Scientist: What surface does this minibinder cover on its target, the medium/long-chain acyl-CoA thioesterase YigI from Thermoactinomycetaceae?

The target sequence is MDLIHKLQQVLEQGSDEEKELVRLTLQAIQQRRERQSAYLSGFMGLAGRFVDEDTYEFRVPITSFMMNRAGIVHGGITASLADSTMGSLVNKRLPEGYDAVTSELKINYLKPGVGKELISRARLIHKGSTLVVSQCEITNDRGQKIAFATGTFYIIRMGK

The 82-residue starting binder is SSAEDAGLTPEERNARRLRQMKIDLAFLQRIYALMQRIYRRHQRENAGAPGGAKMKAFLEKLLSQVRWLMREYRRDIRELEQ

In silico complex, binder last:
């Protein structure tokens, strides 16, 4: 089947969710080309800020892309959000020329991922010369605790 | 993925990249034309209907994104042809 015909069918007759998937795909491509971000970041609409001196936050809408068949945010998406939040915080605390890679991620799923958005907040627990440890709490727009995670990040030099 | 053929010279790899980019641009042009036809039909038939503004904004956003991507491909093609 021709991909153009499949696209036409989605754009003319598809559900709002199916059309949104097309838009998110283009968003991810554009964000990657403009910002060198991961495609996952664009698909999720990651935009972060410090909410206080020590806490870095991502807020993301819960979309159908994120859900399992039961209509609950897939645990892998929740883990990816936590990893991205902690990794972004770690990178913002590193000098230029350094980057961080995840060495370990542990997550506890506390309640089903439901609601309008997920709010992911990370803080550093420990920062050494080689390793950084961070924690992350994810809540929804109703204040429910969805997940708690810890991560260990290995510091690498990208070059001089 | 067939670009992993290790026997290609730098010039041969560049020529292959250029050919693929032109194919990709032609495909994007077909997508853009499709979206324009859907947009024009929507404006003629549904602009005042319930949900018409939402569909219009959606199609305008998609057109903008594809047009931006086509400009990126045209720029990259020009650079490789030099």
């Amino acid at each position: 089947m021709d991909l153009i015909h499949k696209l036409q069918q989605v754009l003319e007759q598809g559900s709002d969710e199916e059309k949104e998937l097309v838009r998110l795909t283009l968003q991810a491509i554009q964000q990657r080309r403009e910002r060198q971000s991961a495609y996952l970041s664009g698909f999720m609409g990651l935009a972060g800020r410090f909410v206080d001196e020590d806490t870095y936050e991502f807020r993301v809408p819960i979309t159908s892309f994120m859900m399992n068949r039961a209509g609950i945010v897939h645990g892998g998406i929740t883990a990816s959000l936590a990893d991205s939040t902690m990794g972004s915080l770690v990178n913002k605390r590193l000098p230029e020329g350094y980057d961080a890679v995840t060495s370990e991620l542990k997550i506890n799923y506390l309640k089903p991922g439901v609601g309008k958005e997920l709010i992911s907040r990370a803080r550093l627990i420990h920062k050494g010369s080689t390793l950084v440890v961070s924690q992350c709490e994810i809540t929804n727009d109703r204040g429910q605790k969805i997940a708690f995670a810890t991560g260990t990040f290995y510091i690498i030099r990208m070059g001089k | 993925s067939s670009a992993e053929d290790a026997g290609l010279t730098p010039e041969e790899r560049n020529a292959r990249r250029l050919r693929q980019m032109k194919i990709d641009l032609a495909f994007l042009q077909r997508i853009y034309a499709l979206m324009q036809r859907i947009y024009r039909r929507h404006q003629r038939e549904n602009a005042g209907a319930p949900g018409g503004a939402k569909m219009k904004a959606f199609l305008e956003k998609l057109l903008s994104q594809v047009r931006w991507l086509m400009r990126e491909y045209r720029r990259d093609i020009r650079e490789l042809e030099q």

Colleague: It covers a mostly helical stretch near the target's N-terminus, where hydrophobic side chains lie among charged and polar ones. The structures and binding effects discussed here are all predicted, not measured.

Scientist: We'll compare each round with the parent sequence, meaning the best design so far. What does M35I do in the binder's first helix?

Colleague: It is predicted to strengthen binding, and it is carried forward. The starting design has no reliable placement on the target, whereas the variant has one, with I35 just grazing target L11. So light a contact hardly explains the gain, though the compact, branched isoleucine may fit better than flexible methionine.

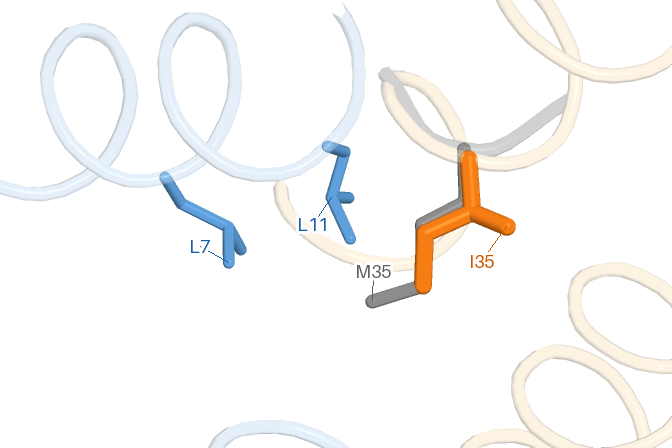
M35I is shown near target L7 and L11, with the old side chain in gray, the new one in orange and target residues in blue. Here and below, any dashes link polar atoms that lie close in one sampled model; only those that persist from model to model count as bonds in the text.

Scientist: And R41K, further along that helix?

Colleague: Predicted binding is about the same, so the parent sequence keeps R41. The arginine forms a salt bridge with target E12, while lysine makes no lasting contact. That suggests the bridge itself is dispensable, at least while the position stays positive.

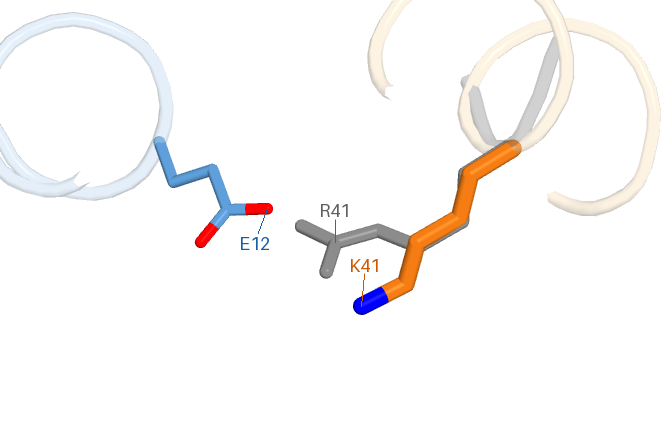
R41K is shown with target E12.

Scientist: What about R30N+L34Y, both in the first helix?

Colleague: The pair is computed to be strongly unfavorable. In the parent sequence, R30 forms a salt bridge with target D2 and rests against I4, while L34 lies against target L7 and Q8. The variant cannot be placed reliably. Asparagine lacks arginine's charge and reach, and tyrosine may crowd the leucine's site, but their effects can't be separated.

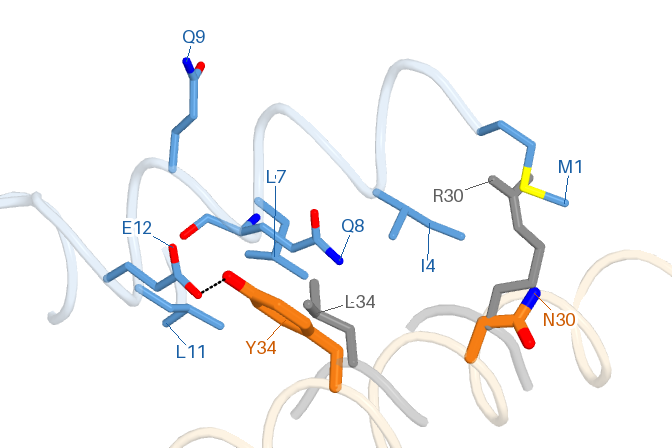
R30N+L34Y is shown with target residues including I4, L7, Q8 and L11.

Scientist: How does D76L fare in the binder's second helix?

Colleague: Predicted binding is weaker. Binder D76 makes a salt bridge with target R33, and with leucine there the binding mode becomes uncertain. A likely cost is the loss of a negative charge beside that arginine.

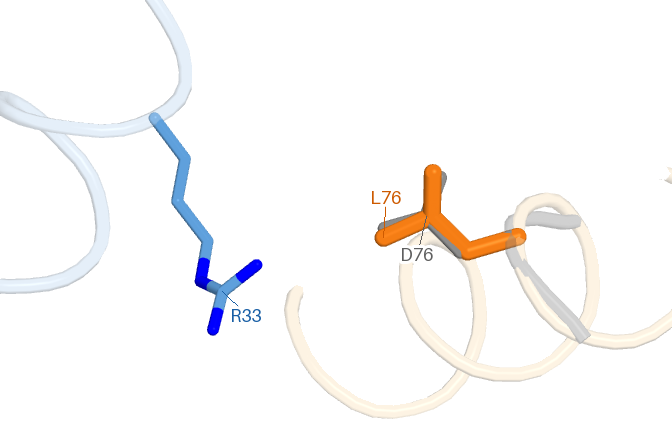
D76L is shown with target R33.

Scientist: What happens with K54F, also in the second helix?

Colleague: It is predicted to weaken binding. Binder K54 pairs with the negative charge of target D16, and the variant has no dependable bound arrangement. Phenylalanine cannot form that salt bridge, and its nonpolar ring is probably a poor neighbor for a carboxylate.

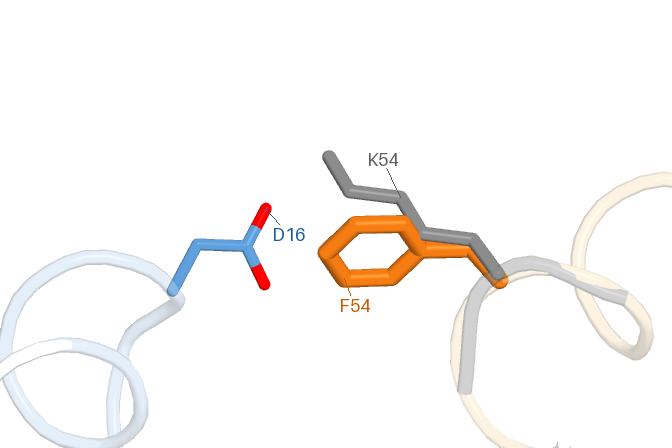
K54F appears beside target D16.

Scientist: And R30Y+K61S, with one mutation in each helix?

Colleague: That combination is computed to be unfavorable. Binder R30 normally engages target D2 and I4, and binder K61 lies along target R23. The variant's position is too uncertain to assign contacts. Tyrosine gives up the charge that complements D2, and serine offers much less packing surface than lysine, so either could contribute.

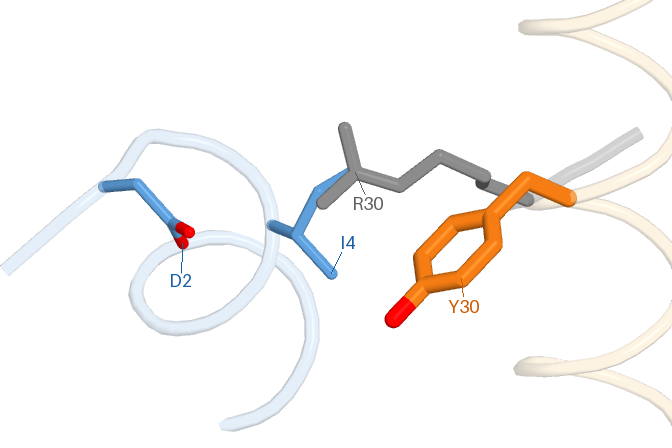
R30Y is shown with target D2 and I4.

Scientist: What comes of Q65S+Y73R in the second helix?

Colleague: Predicted binding is weaker. In the parent sequence, Q65 sits against target L26 and Y73 against target R33, but no convincing complex emerges for the variant. Serine may be too short to reach L26, and the new arginine may repel R33. This round doesn't isolate either effect.

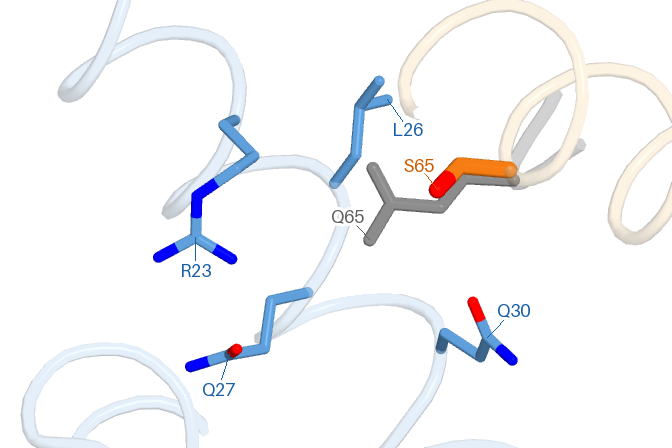
Q65S is shown among target R23, L26, Q27 and Q30.

Scientist: How about L62F, in the same helix?

Colleague: It is predicted to weaken binding greatly. Binder L62 nestles against target R23, and with phenylalanine the binder has no well-defined placement. Both side chains are hydrophobic, so I'd infer a problem of shape: a broad, rigid ring may not fit where leucine does.

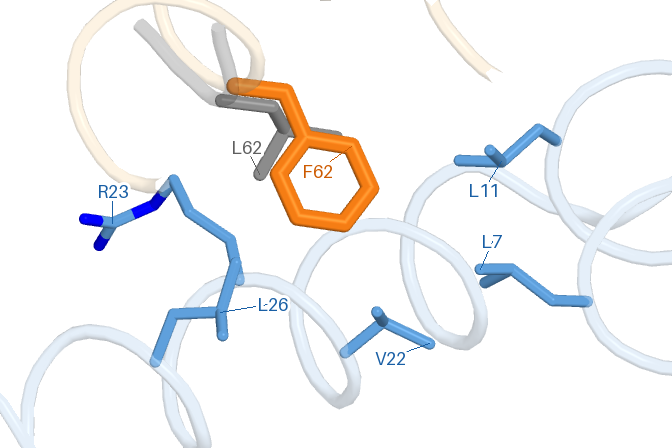
L62F is shown with target L7, L11, V22, R23 and L26.

Scientist: Back at binder position 76, what does D76E do?

Colleague: It leaves predicted binding essentially unchanged, and D76 stays. The aspartate's salt bridge to target R33 gives way to a glancing contact from the longer glutamate. Taken with D76L, this suggests that negative charge near R33 matters more than the exact geometry of the bridge.

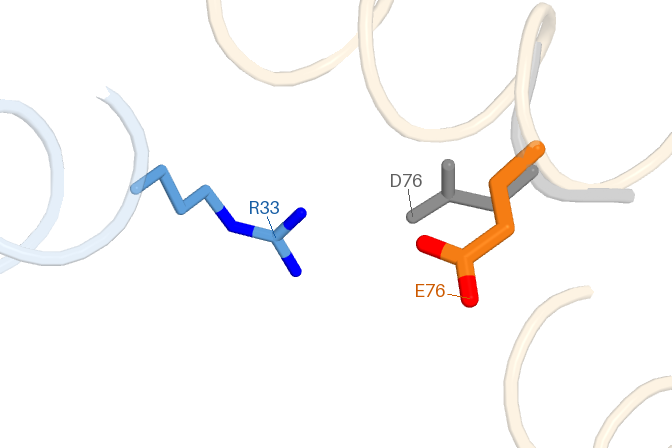
D76E appears beside target R33.

Scientist: And K61R in the second helix?

Colleague: It is computed to be roughly neutral, so K61 remains. Lysine lies against target R23, whereas arginine only brushes it. Close packing there seems unnecessary, at least when the replacement is another long, positive side chain.

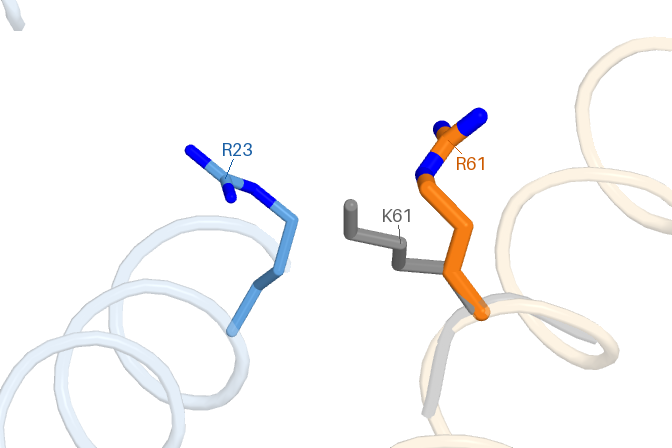
K61R is shown with target R23.

Scientist: What does I31F do in the first helix?

Colleague: Predicted binding is stronger, and the parent sequence now carries M35I+I31F. Both isoleucine and phenylalanine press against target L7, so a new partner doesn't explain the gain. The larger ring plausibly fills the space over this hydrophobic patch more completely.

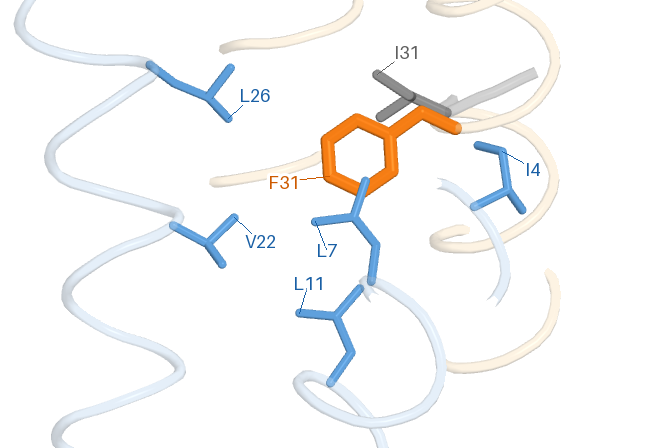
I31F is shown among target I4, L7, L11, V22 and L26.

Scientist: How does R41L+K61M compare with that parent sequence?

Colleague: Predicted binding is much weaker. Binder R41 loses its salt bridge to target E12, and leucine finds no stable partner. Methionine preserves K61's packing against target R23 while removing a close approach of like charges, and another such approach, between binder R75 and target R33, also disappears. These contacts don't explain so large a drop, since R41K loses the same bridge at no clear cost. Positive charge at 41 may matter, but neither mutation is tested alone.

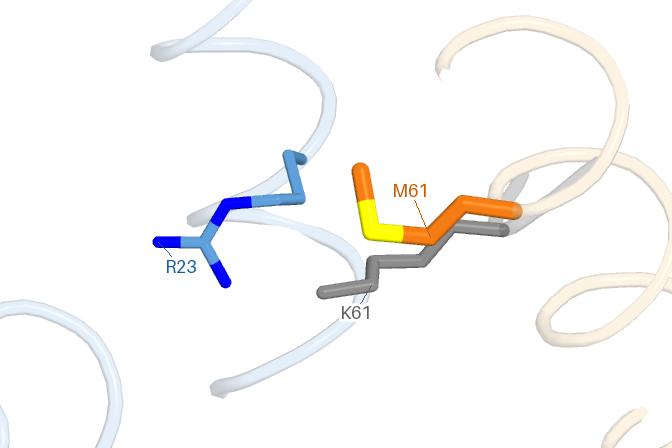
K61M is shown with target R23.

Scientist: What about R30N+F31W, neighbors in the first helix?

Colleague: Together they are computed to be highly unfavorable. The parent sequence has R30 against target D2 and I4, and F31 against target L7, while the variant's placement is unresolved. Tryptophan may be too bulky, but R30N also appears in an earlier pair with a large predicted loss, so we can't conclude that tryptophan is at fault.

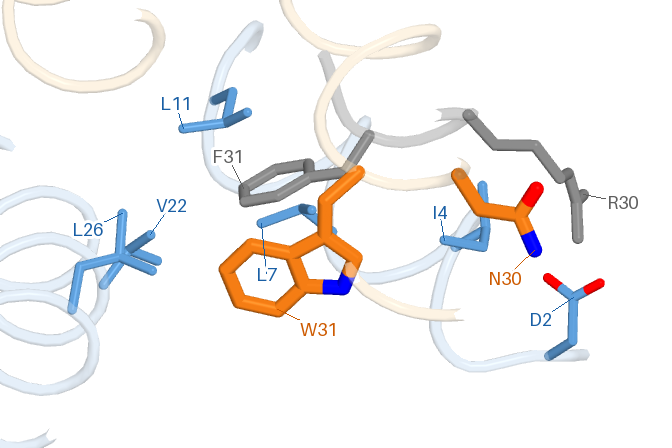
R30N+F31W is shown with target D2, I4, L7, L11, V22 and L26.

Scientist: And F58Y+E72S in the second helix?

Colleague: The pair is predicted to strengthen binding greatly, and both mutations join the parent sequence. Binder Y58 retains phenylalanine's packing against target L11 and K19 and adds a hydrogen bond to the K19 backbone, which its hydroxyl makes possible. At binder position 72, glutamate's packing and salt bridge with target R33 become a hydrogen bond from serine. Binder R75 also no longer sits close to the like-charged R33. The added backbone bond and reduced repulsion may both help, but the credit belongs to the pair.

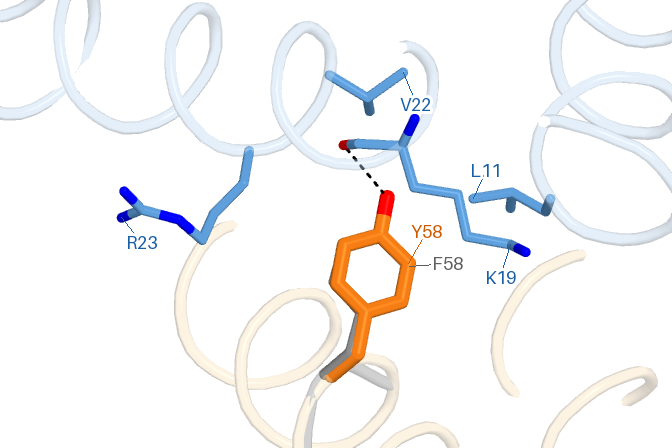
F58Y is shown with target L11, K19, V22 and R23.

Scientist: What happens with R37H in the first helix?

Colleague: Predicted binding hardly changes, so R37 is retained. Neither arginine nor histidine holds a contact with the target, which probably explains the tolerance. Elsewhere, binder F27 gains packing against target L7, without an evident net benefit.

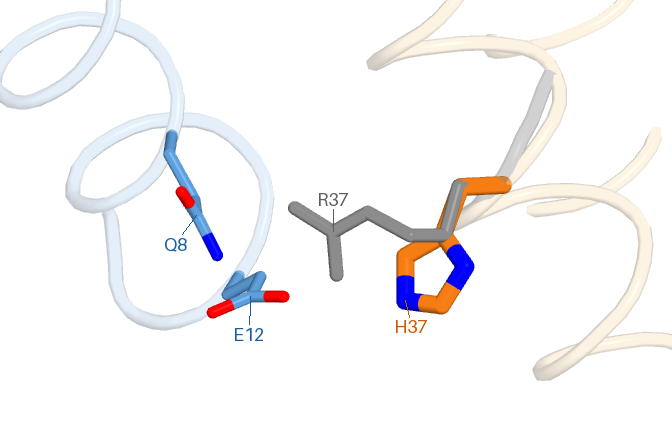
R37H is shown with target Q8 and E12.

Scientist: How does Y73F fare in the second helix?

Colleague: It is computed to be about neutral, and Y73 stays. Either ring lies against target R33, so the aromatic surface seems sufficient without the hydroxyl. Compare binder position 58, where tyrosine's hydroxyl has a backbone partner.

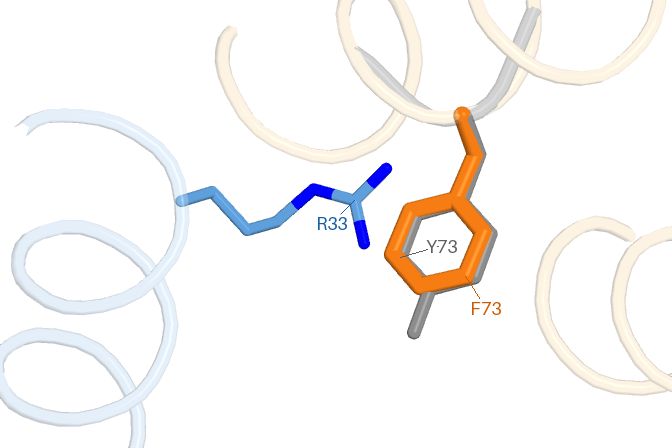
Y73F appears beside target R33.

Scientist: What does D76L do in the current parent sequence?

Colleague: It is again predicted to weaken binding. The salt bridge with target R33 is replaced by a faint leucine contact. Binder Y73 gains a hydrogen bond to R33, but that apparently doesn't compensate. With glutamate tolerated and leucine disfavored in two backgrounds, negative charge looks like the useful property here.

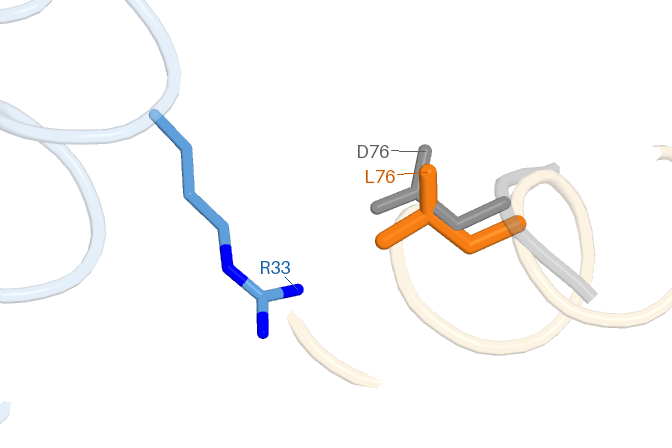
D76L is shown with target R33.

Scientist: Which design comes out best overall?

Colleague: The one carrying I31F+M35I+F58Y+E72S. Its predicted binding is much stronger than the starting design's, and its interface is modelled with confidence.

Its sequence is SSAEDAGLTPEERNARRLRQMKIDLAFLQRFYALIQRIYRRHQRENAGAPGGAKMKAYLEKLLSQVRWLMRSYRRDIRELEQ

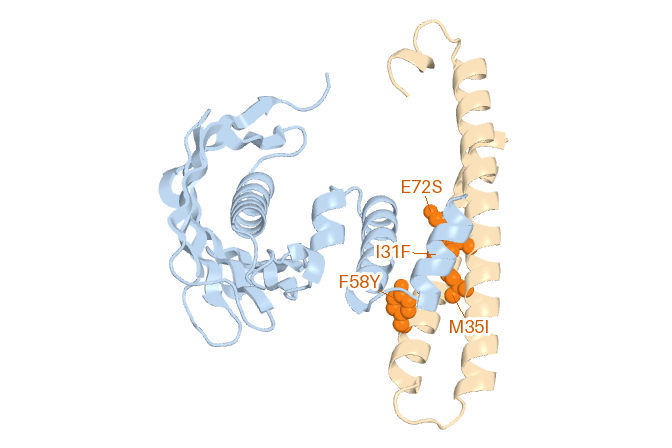
The whole final complex is shown with the target in pale blue, the binder in pale orange and the side chains that differ from the start as orange spheres.

Scientist: So what does this target want from a binder?

Colleague: The predictions favor a closely fitted hydrophobic center across two helices. On the first, binder F27, F31, L34 and I38 cover target L3, I4, L7 and L11, with F31 also reaching L26. Phenylalanine is preferred to isoleucine at 31, and isoleucine to methionine at 35, although 35 makes little direct contact. On the second, binder L62, V66, W68 and L69 cover the target from V22 to E34, while M55 and K61 lie against target K19 and R23.

They also favor polar groups with specific partners. Binder Y58 and Q65 combine packing with hydrogen bonds to the target backbone at K19 and R23, and Y58 is favored together with S72. Target R33 takes a hydrogen bond from that serine, an aromatic ring at 73 and an acidic side chain at 76. Binder R30, R41 and K54 supply positive charges opposite target D2, E12 and D16, with lysine tolerated at 41.

The clearest things to avoid, according to the predictions, are phenylalanine at 62 or 54 and leucine at 76. Removing positive charge at 30, 41 or 61, enlarging 34, shortening 65, or placing tryptophan at 31 or arginine at 73 also looks risky, though that evidence comes only from paired mutations.